# Mutating a nanobody against a Thermus YceI-like protein

The target was a lipid/polyisoprenoid-binding YceI-like domain-containing protein from Thermus, and the binder was a 120-residue nanobody.

Target sequence: MRALWVWMAVFSTLALAQTFEVASGEARYRVREELLGVGVADAVGATKAVTGRVVLKGPEAQGEFVVDLRELRSDQARRDNYLRQNTLQTDRFPTATFRPKRVEGLPNPLPRQGRYPVRVVGDLTLRDVTQEVVWEGEAVFGEEVRVSLKTEFPFERFRLVQPRVPVVLGVENRIRLEVELTLRRL

Starting nanobody: QVQLQESGGGLVQPGGSLRLSCTASESIFRHGDMGWYRQISGKERELVARISKDGSKTDYSDSVKGRFTITRDNTKNTVYLQMNSLKRGDTAVYYCNARLDSPIYTIQIWGQGTQVTVSS

Folding the sequences together gives this model.
Amino acid sequence: MRALWVWMAVFSTLALAQTFEVASGEARYRVREELLGVGVADAVGATKAVTGRVVLKGPEAQGEFVVDLRELRSDQARRDNYLRQNTLQTDRFPTATFRPKRVEGLPNPLPRQGRYPVRVVGDLTLRDVTQEVVWEGEAVFGEEVRVSLKTEFPFERFRLVQPRVPVVLGVENRIRLEVELTLRRL
Amino acid sequence: QVQLQESGGGLVQPGGSLRLSCTASESIFRHGDMGWYRQISGKERELVARISKDGSKTDYSDSVKGRFTITRDNTKNTVYLQMNSLKRGDTAVYYCNARLDSPIYTIQIWGQGTQVTVSS
């Protein structure tokens, strides 16, 4: 009787997995620069072309999120073309992918409601480079789950080249990525 | 921090002449196509004349062709608009403009404007 209960307790606490799917989302890049005639400003581009799915089992995560980089848009069509052709080479590498490995800061079992600070650890692939990144932000549980996450890194971490063009006087060596997702339970 | 400075506006009789000047910083002037726009009261701002950064190409609106001449003096970082045979319809606020193009950006910088009034 004691051995059976131990097995049932261990099985019950470890076995529950829940799948979440992107219902909608937005992914953004943000880079600070100094421009001739303008001063310091953020270059910001965004897309809603975010899809994916994750299975959570306690803090362990398995799945994939995909962003279509060809759909990135900013306030400058020339920047968008430059990024597609030079920086990201989206003809060869049309997507960014993120494979989560762990989610920290959530209750186990997962909550039905509430606001929780979270850290998401996983592998980000940009072009032909894969690096582990840590996303920090917040998850809000309700009928759906809303997630707001940020991460940052220098250009060279993904072998990205800072643009050196007229008008751009300087570029901060810090790429900030921001993502906001609405996830549905499956 | 970076400015376009216009001068030379004023009151003139029909058929008269004025010369507008616009001085820019060296960095703006070296990288910029320079131009003049005007805003006639009650209308949208419209192109008057434009000159490329290397001086090889000029463009004029049809309403001013043959009467206005745009030139640039790279030693003074100054663009000029010589306005001849002025008409009452030329009455407007005239704005200097610099257009900075690069592979990543198109940026326009505007002056404060100078009033030109053609009246008897």

The site on the target comprised helix residues R78, R79 and Y82, strand residues E33, L35, V38 and A43, and loop residues L36, G37, Q76, P163 and V165 through V168. Numbering ran sequentially along each chain, without an antibody numbering scheme.

All structures and outcomes here were computed predictions, not experimental measurements. Each mutant was made from the working design, meaning the best sequence so far, and compared with it. The first working design was the starting nanobody, which could not be placed reliably on the target.

## Mutant 1: I104L

With I104L, predicted binding stayed put. The mutation exchanged one branched hydrocarbon side chain for its isomer in the binder's CDR3 loop. Neither version had a dependable pose, but keeping size and hydrophobicity may explain the tolerance. I104 was retained.

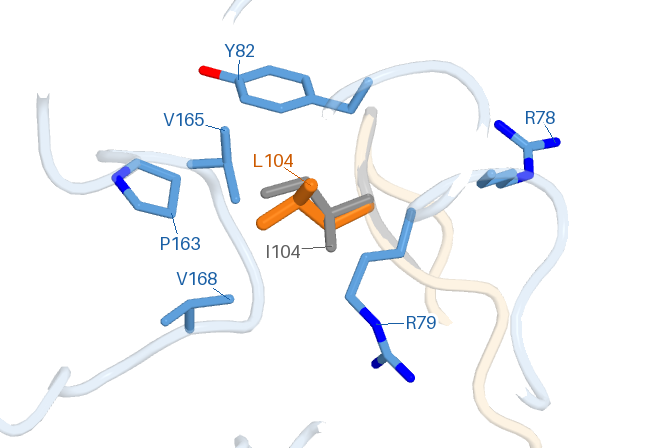
I104L near target R79, Y82, P163 and V165, with the old side chain in gray, the new one in orange and target residues in blue. These views use one predicted model apiece and draw its polar contacts as dashes; a bond that most other predictions lack is treated as absent in the text.

## Mutant 2: I28V

Swapping in I28V gave a nanobody predicted to bind about like the working design. This shortened a hydrophobic CDR1 side chain by one carbon while preserving its branching. The binding geometry remained uncertain, and the mutation was not kept.

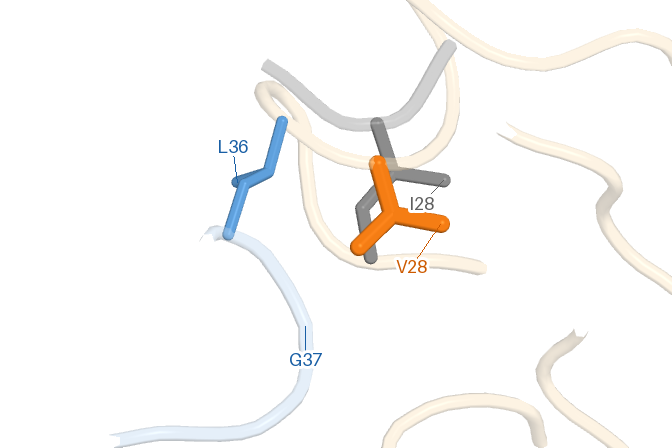
I28V with target L36 and G37.

## Mutant 3: I104F

I104F weakened predicted binding to the target. There were no trustworthy contacts to compare, but since leucine had been tolerated, the bulk or flat shape of the aromatic ring was a possible cause. Hydrophobicity alone did not seem sufficient at this position.

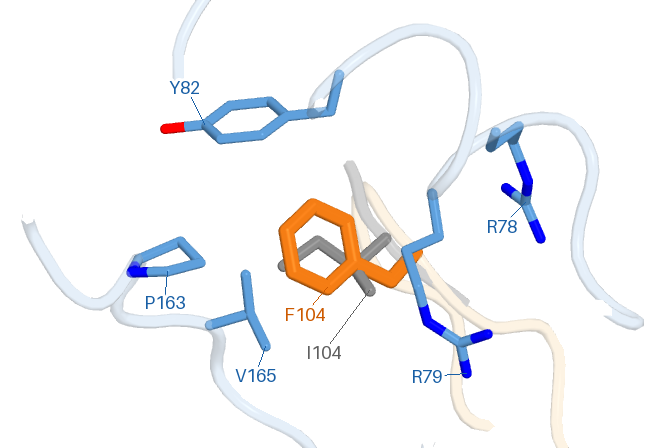
I104F with target R78, R79, Y82, P163 and V165.

## Mutant 4: T106K

Set against the working design, T106K was indistinguishable in predicted binding. A small hydroxyl-bearing residue in CDR3 became long and positively charged, yet the nanobody still had no well-defined placement. T106 stayed.

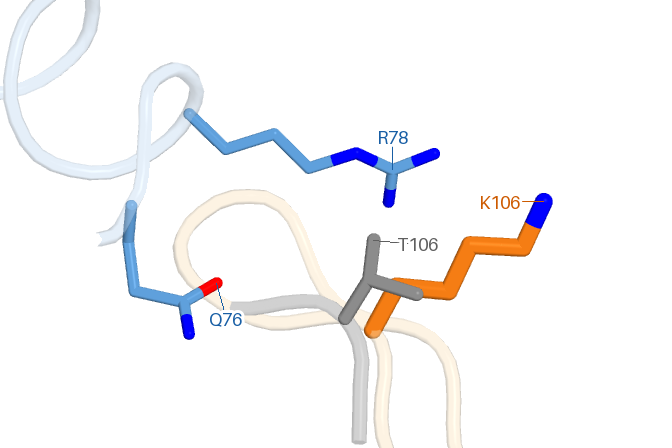
T106K with target Q76 and R78.

## Mutant 5: I104H

I104H came out behind the working design in predicted binding. Histidine introduced a polar ring in place of a hydrocarbon branch. The pose was again unresolved, although the loss with both histidine and phenylalanine suggested that rings suited this position poorly.

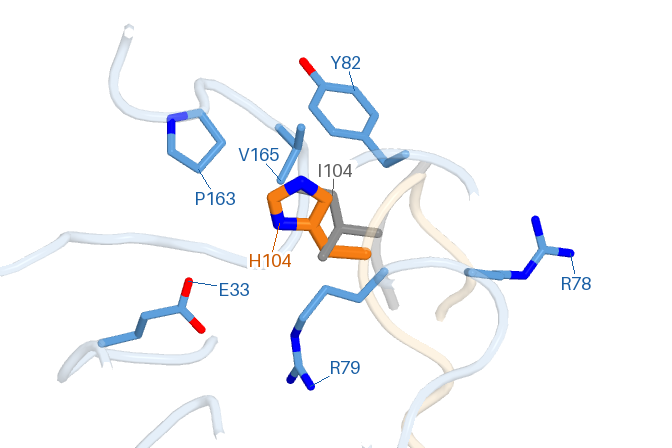
I104H with target E33, R79, Y82, P163 and V165.

## Mutant 6: P103D

With P103D, predicted binding went down. Proline restricts the backbone and offers a nonpolar surface, whereas aspartate is more flexible and charged. Either change could have hurt CDR3, and without a reliable complex they could not be separated.

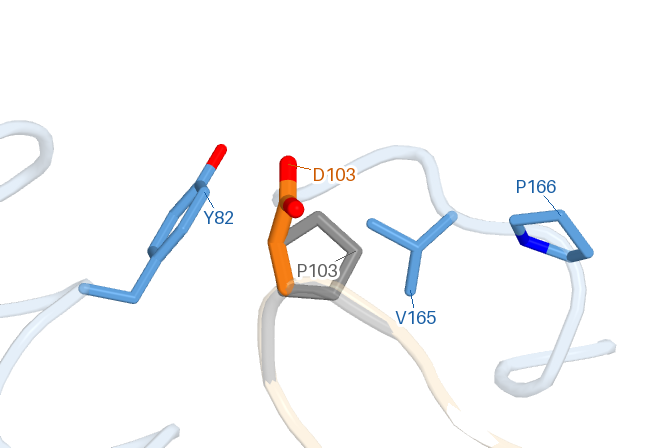
P103D with target Y82, V165 and P166.

## Mutant 7: P103F and T106N

Swapping in P103F and T106N produced a weaker predicted binder. CDR3 exchanged its proline for a large aromatic residue and a threonine for an amide. No credible pose emerged, and neither mutation could be blamed individually. Both were dropped.

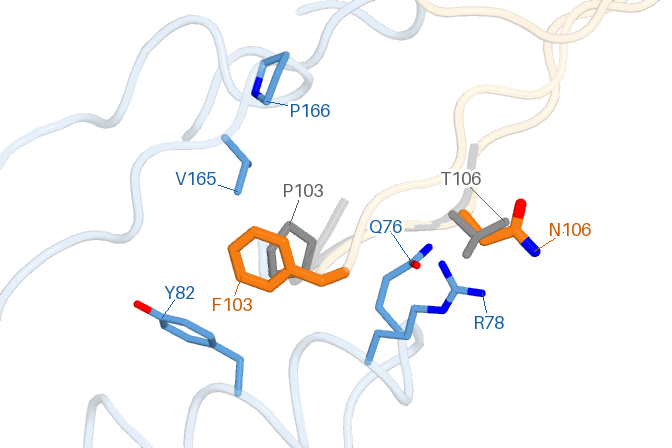
P103F and T106N with target Q76, R78, Y82, V165 and P166.

## Mutant 8: D101N

D101N left predicted binding essentially unchanged. The mutation removed a negative charge from CDR3 while keeping nearly the same shape. Contacts could not be assigned, but the charge appeared dispensable in this background. D101 remained in the working design.

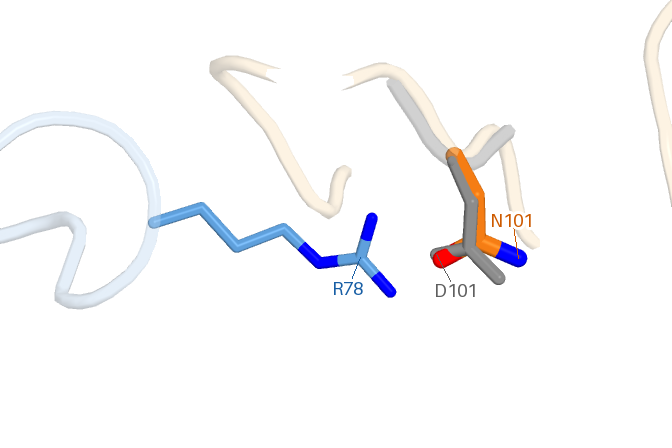
D101N with target R78.

## Mutant 9: L100R

Compared with the working design, L100R was inferior in predicted binding. It replaced a hydrophobic CDR3 residue with a long, positive one. Such a charge might be unwelcome at a site of nonpolar loops and arginines, though the uncertain pose left that a conjecture.

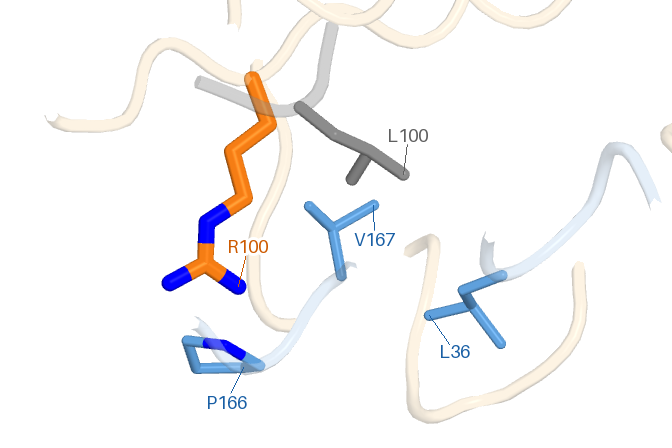
L100R with target L36, P166 and V167.

## Mutant 10: S102D and Y105D

S102D with Y105D fell behind the working design in predicted binding. The pair added two negative charges to CDR3 and removed a large aromatic side chain. Neither complex was defined well enough to apportion the loss, and the starting sequence remained the working design.

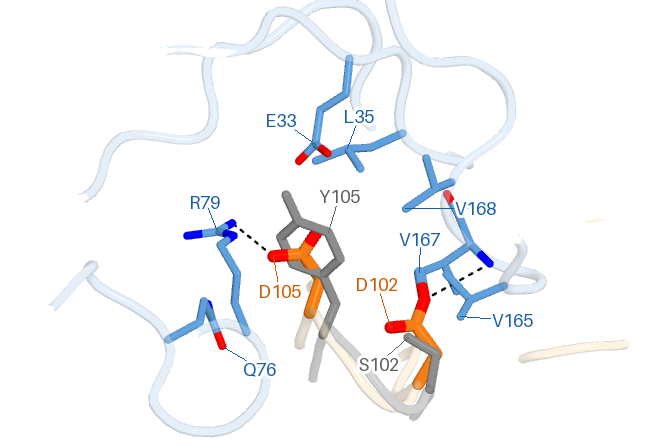
S102D and Y105D with target E33, L35, Q76, R79, V165, V167 and V168.

## Mutant 11: I104P

With I104P, predicted binding dropped. Proline removed the backbone NH and placed a second rigid residue directly after binder P103, which may have distorted the loop. There was still no dependable pose in which to check this, and I104 was retained.

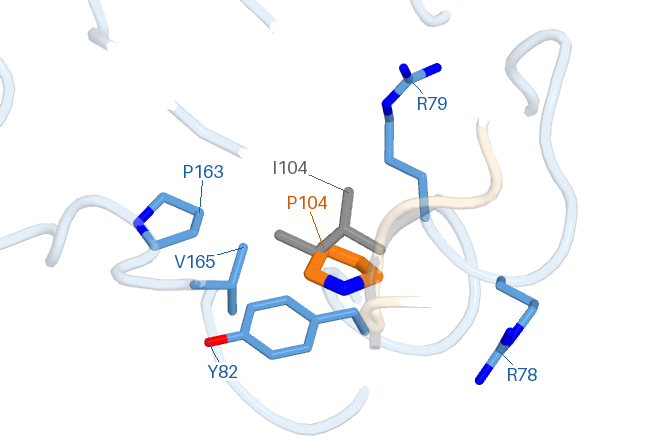
I104P with target R78, R79, Y82, P163 and V165.

## Mutant 12: S102D

Swapping in S102D alone gave a stronger predicted binder, now with a well-defined pose. The serine had no assignable contacts. Binder D102 lay against target V165, P166 and V167, its side chain hydrogen-bonded to the backbone of V167, and its own backbone hydrogen-bonded to target R78.

A carboxylate is a good acceptor for an exposed backbone NH, so aspartate plausibly anchored CDR3 to a loop whose side chains offered no polar partners. The result also pointed to Y105D as the likely liability in mutant 10. S102D entered the working design.

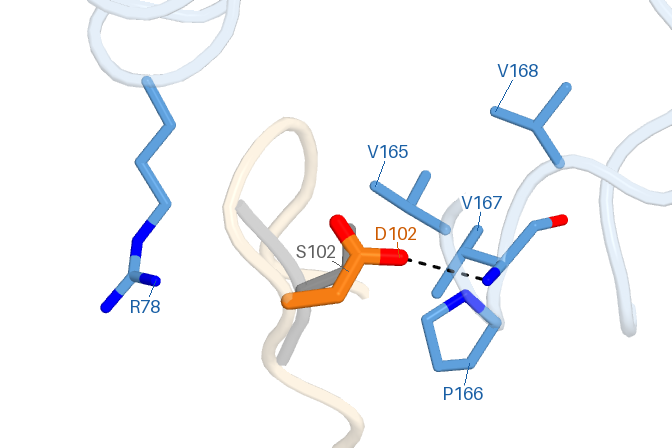
S102D with target R78, V165, P166, V167 and V168.

## Mutant 13: D101V

D101V strengthened predicted binding. Binder D101 had formed a salt bridge with target R78, and V101 rested against that arginine instead. Elsewhere, the backbone of binder T106 gained a hydrogen bond to target Q76.

Exposed salt bridges often contribute little because both partners must shed water, and arginine also has a hydrocarbon stretch that valine can cover. Neutral D101N had not helped, albeit before S102D, so valine's nonpolar, branched shape may have mattered beyond the loss of charge. D101V was carried forward.

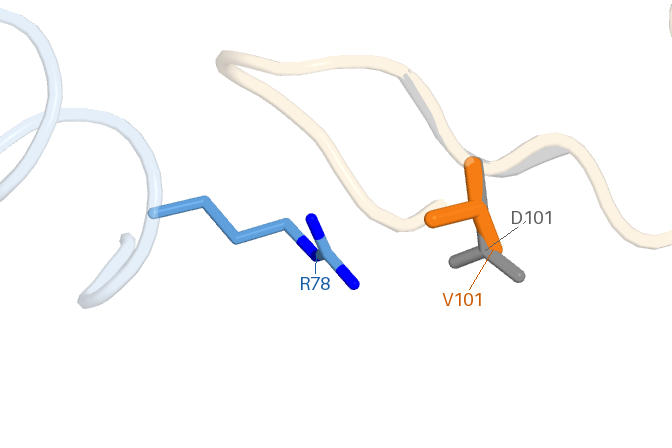
D101V with target R78.

## Mutant 14: Y105T

Set against the working design, Y105T was far inferior in predicted binding. Binder Y105 had hydrogen-bonded to target E33 and R79 while nestling against L35, Q76, R79, V167 and V168. T105 kept only the contact with V167.

Threonine still had a hydroxyl but apparently lacked the reach and broad ring needed to span these separate parts of the target. That reading also fitted the loss in mutant 10, which carried a short aspartate here. Y105 stayed.

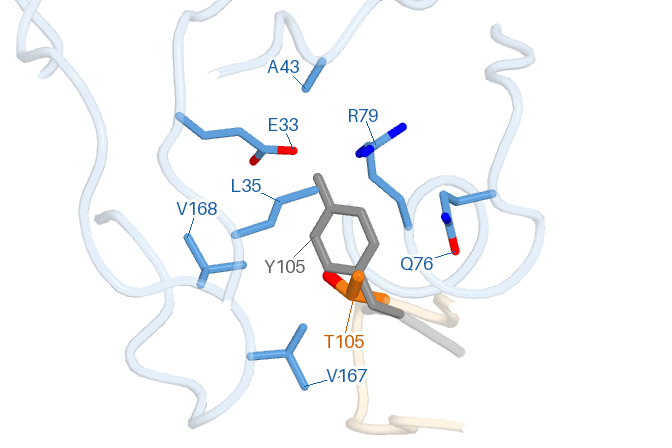
Y105T with target E33, L35, Q76, R79, V167 and V168.

## Mutant 15: P103I and I104E

P103I with I104E came out far behind the working design in predicted binding. Binder I103 kept the proline's contacts with target Y82 and V165 and added P163. Binder E104 preserved the backbone-to-backbone hydrogen bond with target R79 and the packing against R79, Y82 and P163, but it lost V165 and brought its negative charge close to target E33.

Elsewhere, binder I107 gained contact with target L35, while binder L100 lost target V167 and binder D102 lost target P166. Charge repulsion in a partly hydrophobic spot and a loosened loop were both plausible causes, but the pair did not isolate either. Both mutations were discarded.

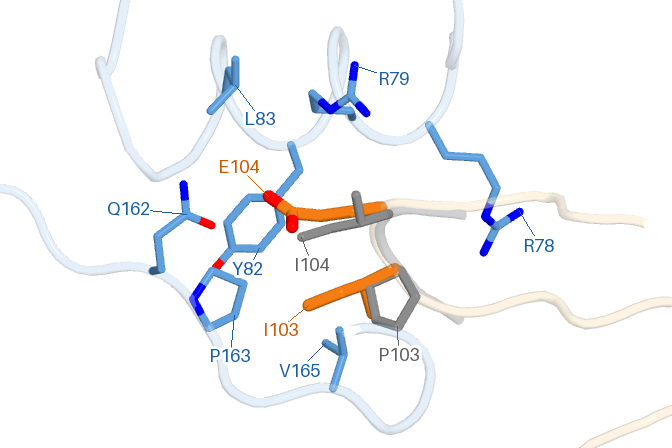
P103I and I104E with target R78, R79, Y82, P163 and V165.

## Mutant 16: S27I

With S27I, predicted binding held roughly level. In CDR1, both the serine and the isoleucine touched target L36. Binder I107 gained contact with L36 as binder L100 lost it, and the contact of binder V101 with target R78 and the backbone bond from binder T106 to target Q76 also disappeared.

Any benefit from the larger hydrophobic side chain may have been offset by these rearrangements. S27 was kept.

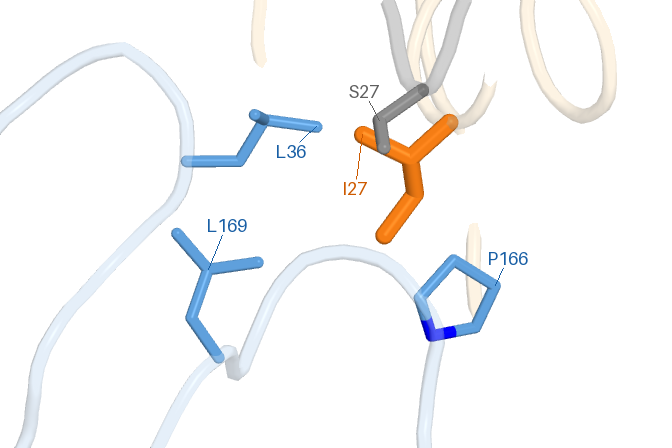
S27I with target L36, P166 and L169.

## Mutant 17: T106D and Q108D

Swapping in T106D and Q108D yielded a stronger predicted binder. In CDR3, D106 kept the backbone hydrogen bond to target Q76 but lost the threonine's hydrogen bond to target R78. Neither Q108 nor D108 had a persistent target contact, and binder L100 and I107 both lost contact with target V167.

These contacts did not explain the gain. Added negative charge might have complemented target R78 and R79 at a distance, but neither aspartate formed a salt bridge, and neither could be credited alone. Both were carried forward.

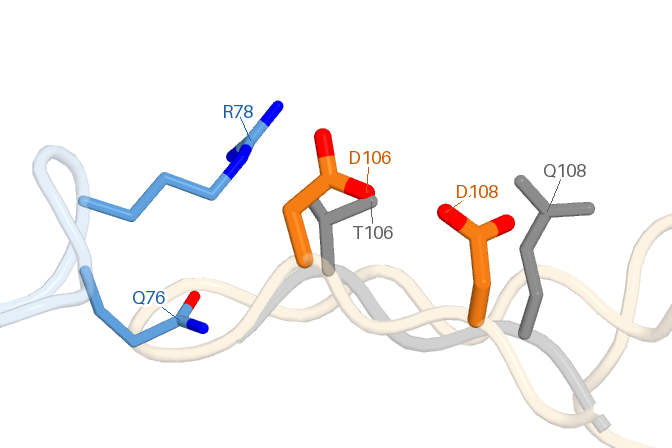
T106D and Q108D with target Q76 and R78.

## The final design

The best design overall carried D101V, S102D, T106D and Q108D. It was predicted to bind far better than the starting nanobody, with moderate confidence in the modelled interface.

Final nanobody: QVQLQESGGGLVQPGGSLRLSCTASESIFRHGDMGWYRQISGKERELVARISKDGSKTDYSDSVKGRFTITRDNTKNTVYLQMNSLKRGDTAVYYCNARLVDPIYDIDIWGQGTQVTVSS

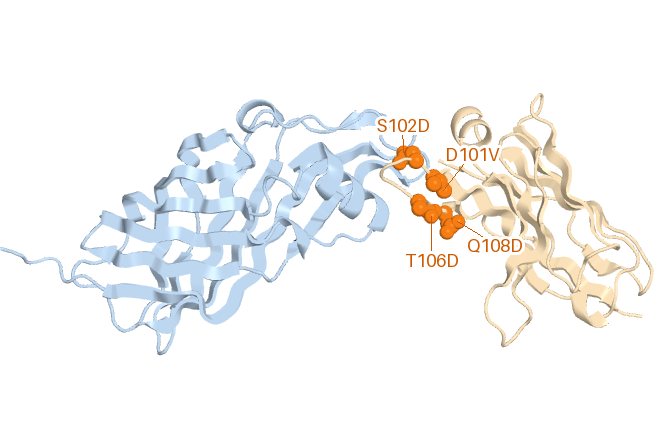
The final complex, with the target in pale blue, the binder in pale orange and side chains that differ from the start as orange spheres.

## What this target wants from a binder

The predictions favored an interface carried by binder CDR3 positions 101 to 106. Aspartate at 102 bonded to the backbone of target V167, and tyrosine at 105 joined hydrogen bonds to target E33 and R79 with broad packing. Between them, proline at 103 and a branched aliphatic residue at 104, isoleucine or probably leucine, suited the surface around target Y82 and V165. Valine at 101 was preferred to a salt bridge with target R78, and aspartates at 106 and 108 were favored as a pair.

At the edges, binder S27, I28 and L100 met target L36, binder H31 met target P166, and binder framework Q3 and I109 met target G37. The CDR1 mutations tried brought no predicted gain.

The predictions argued against short residues at binder position 105, rings or proline at 104, replacing P103, and arginine at 100. Negative charge depended on placement: it was favored at 102, but was suspect at 104, close to target E33.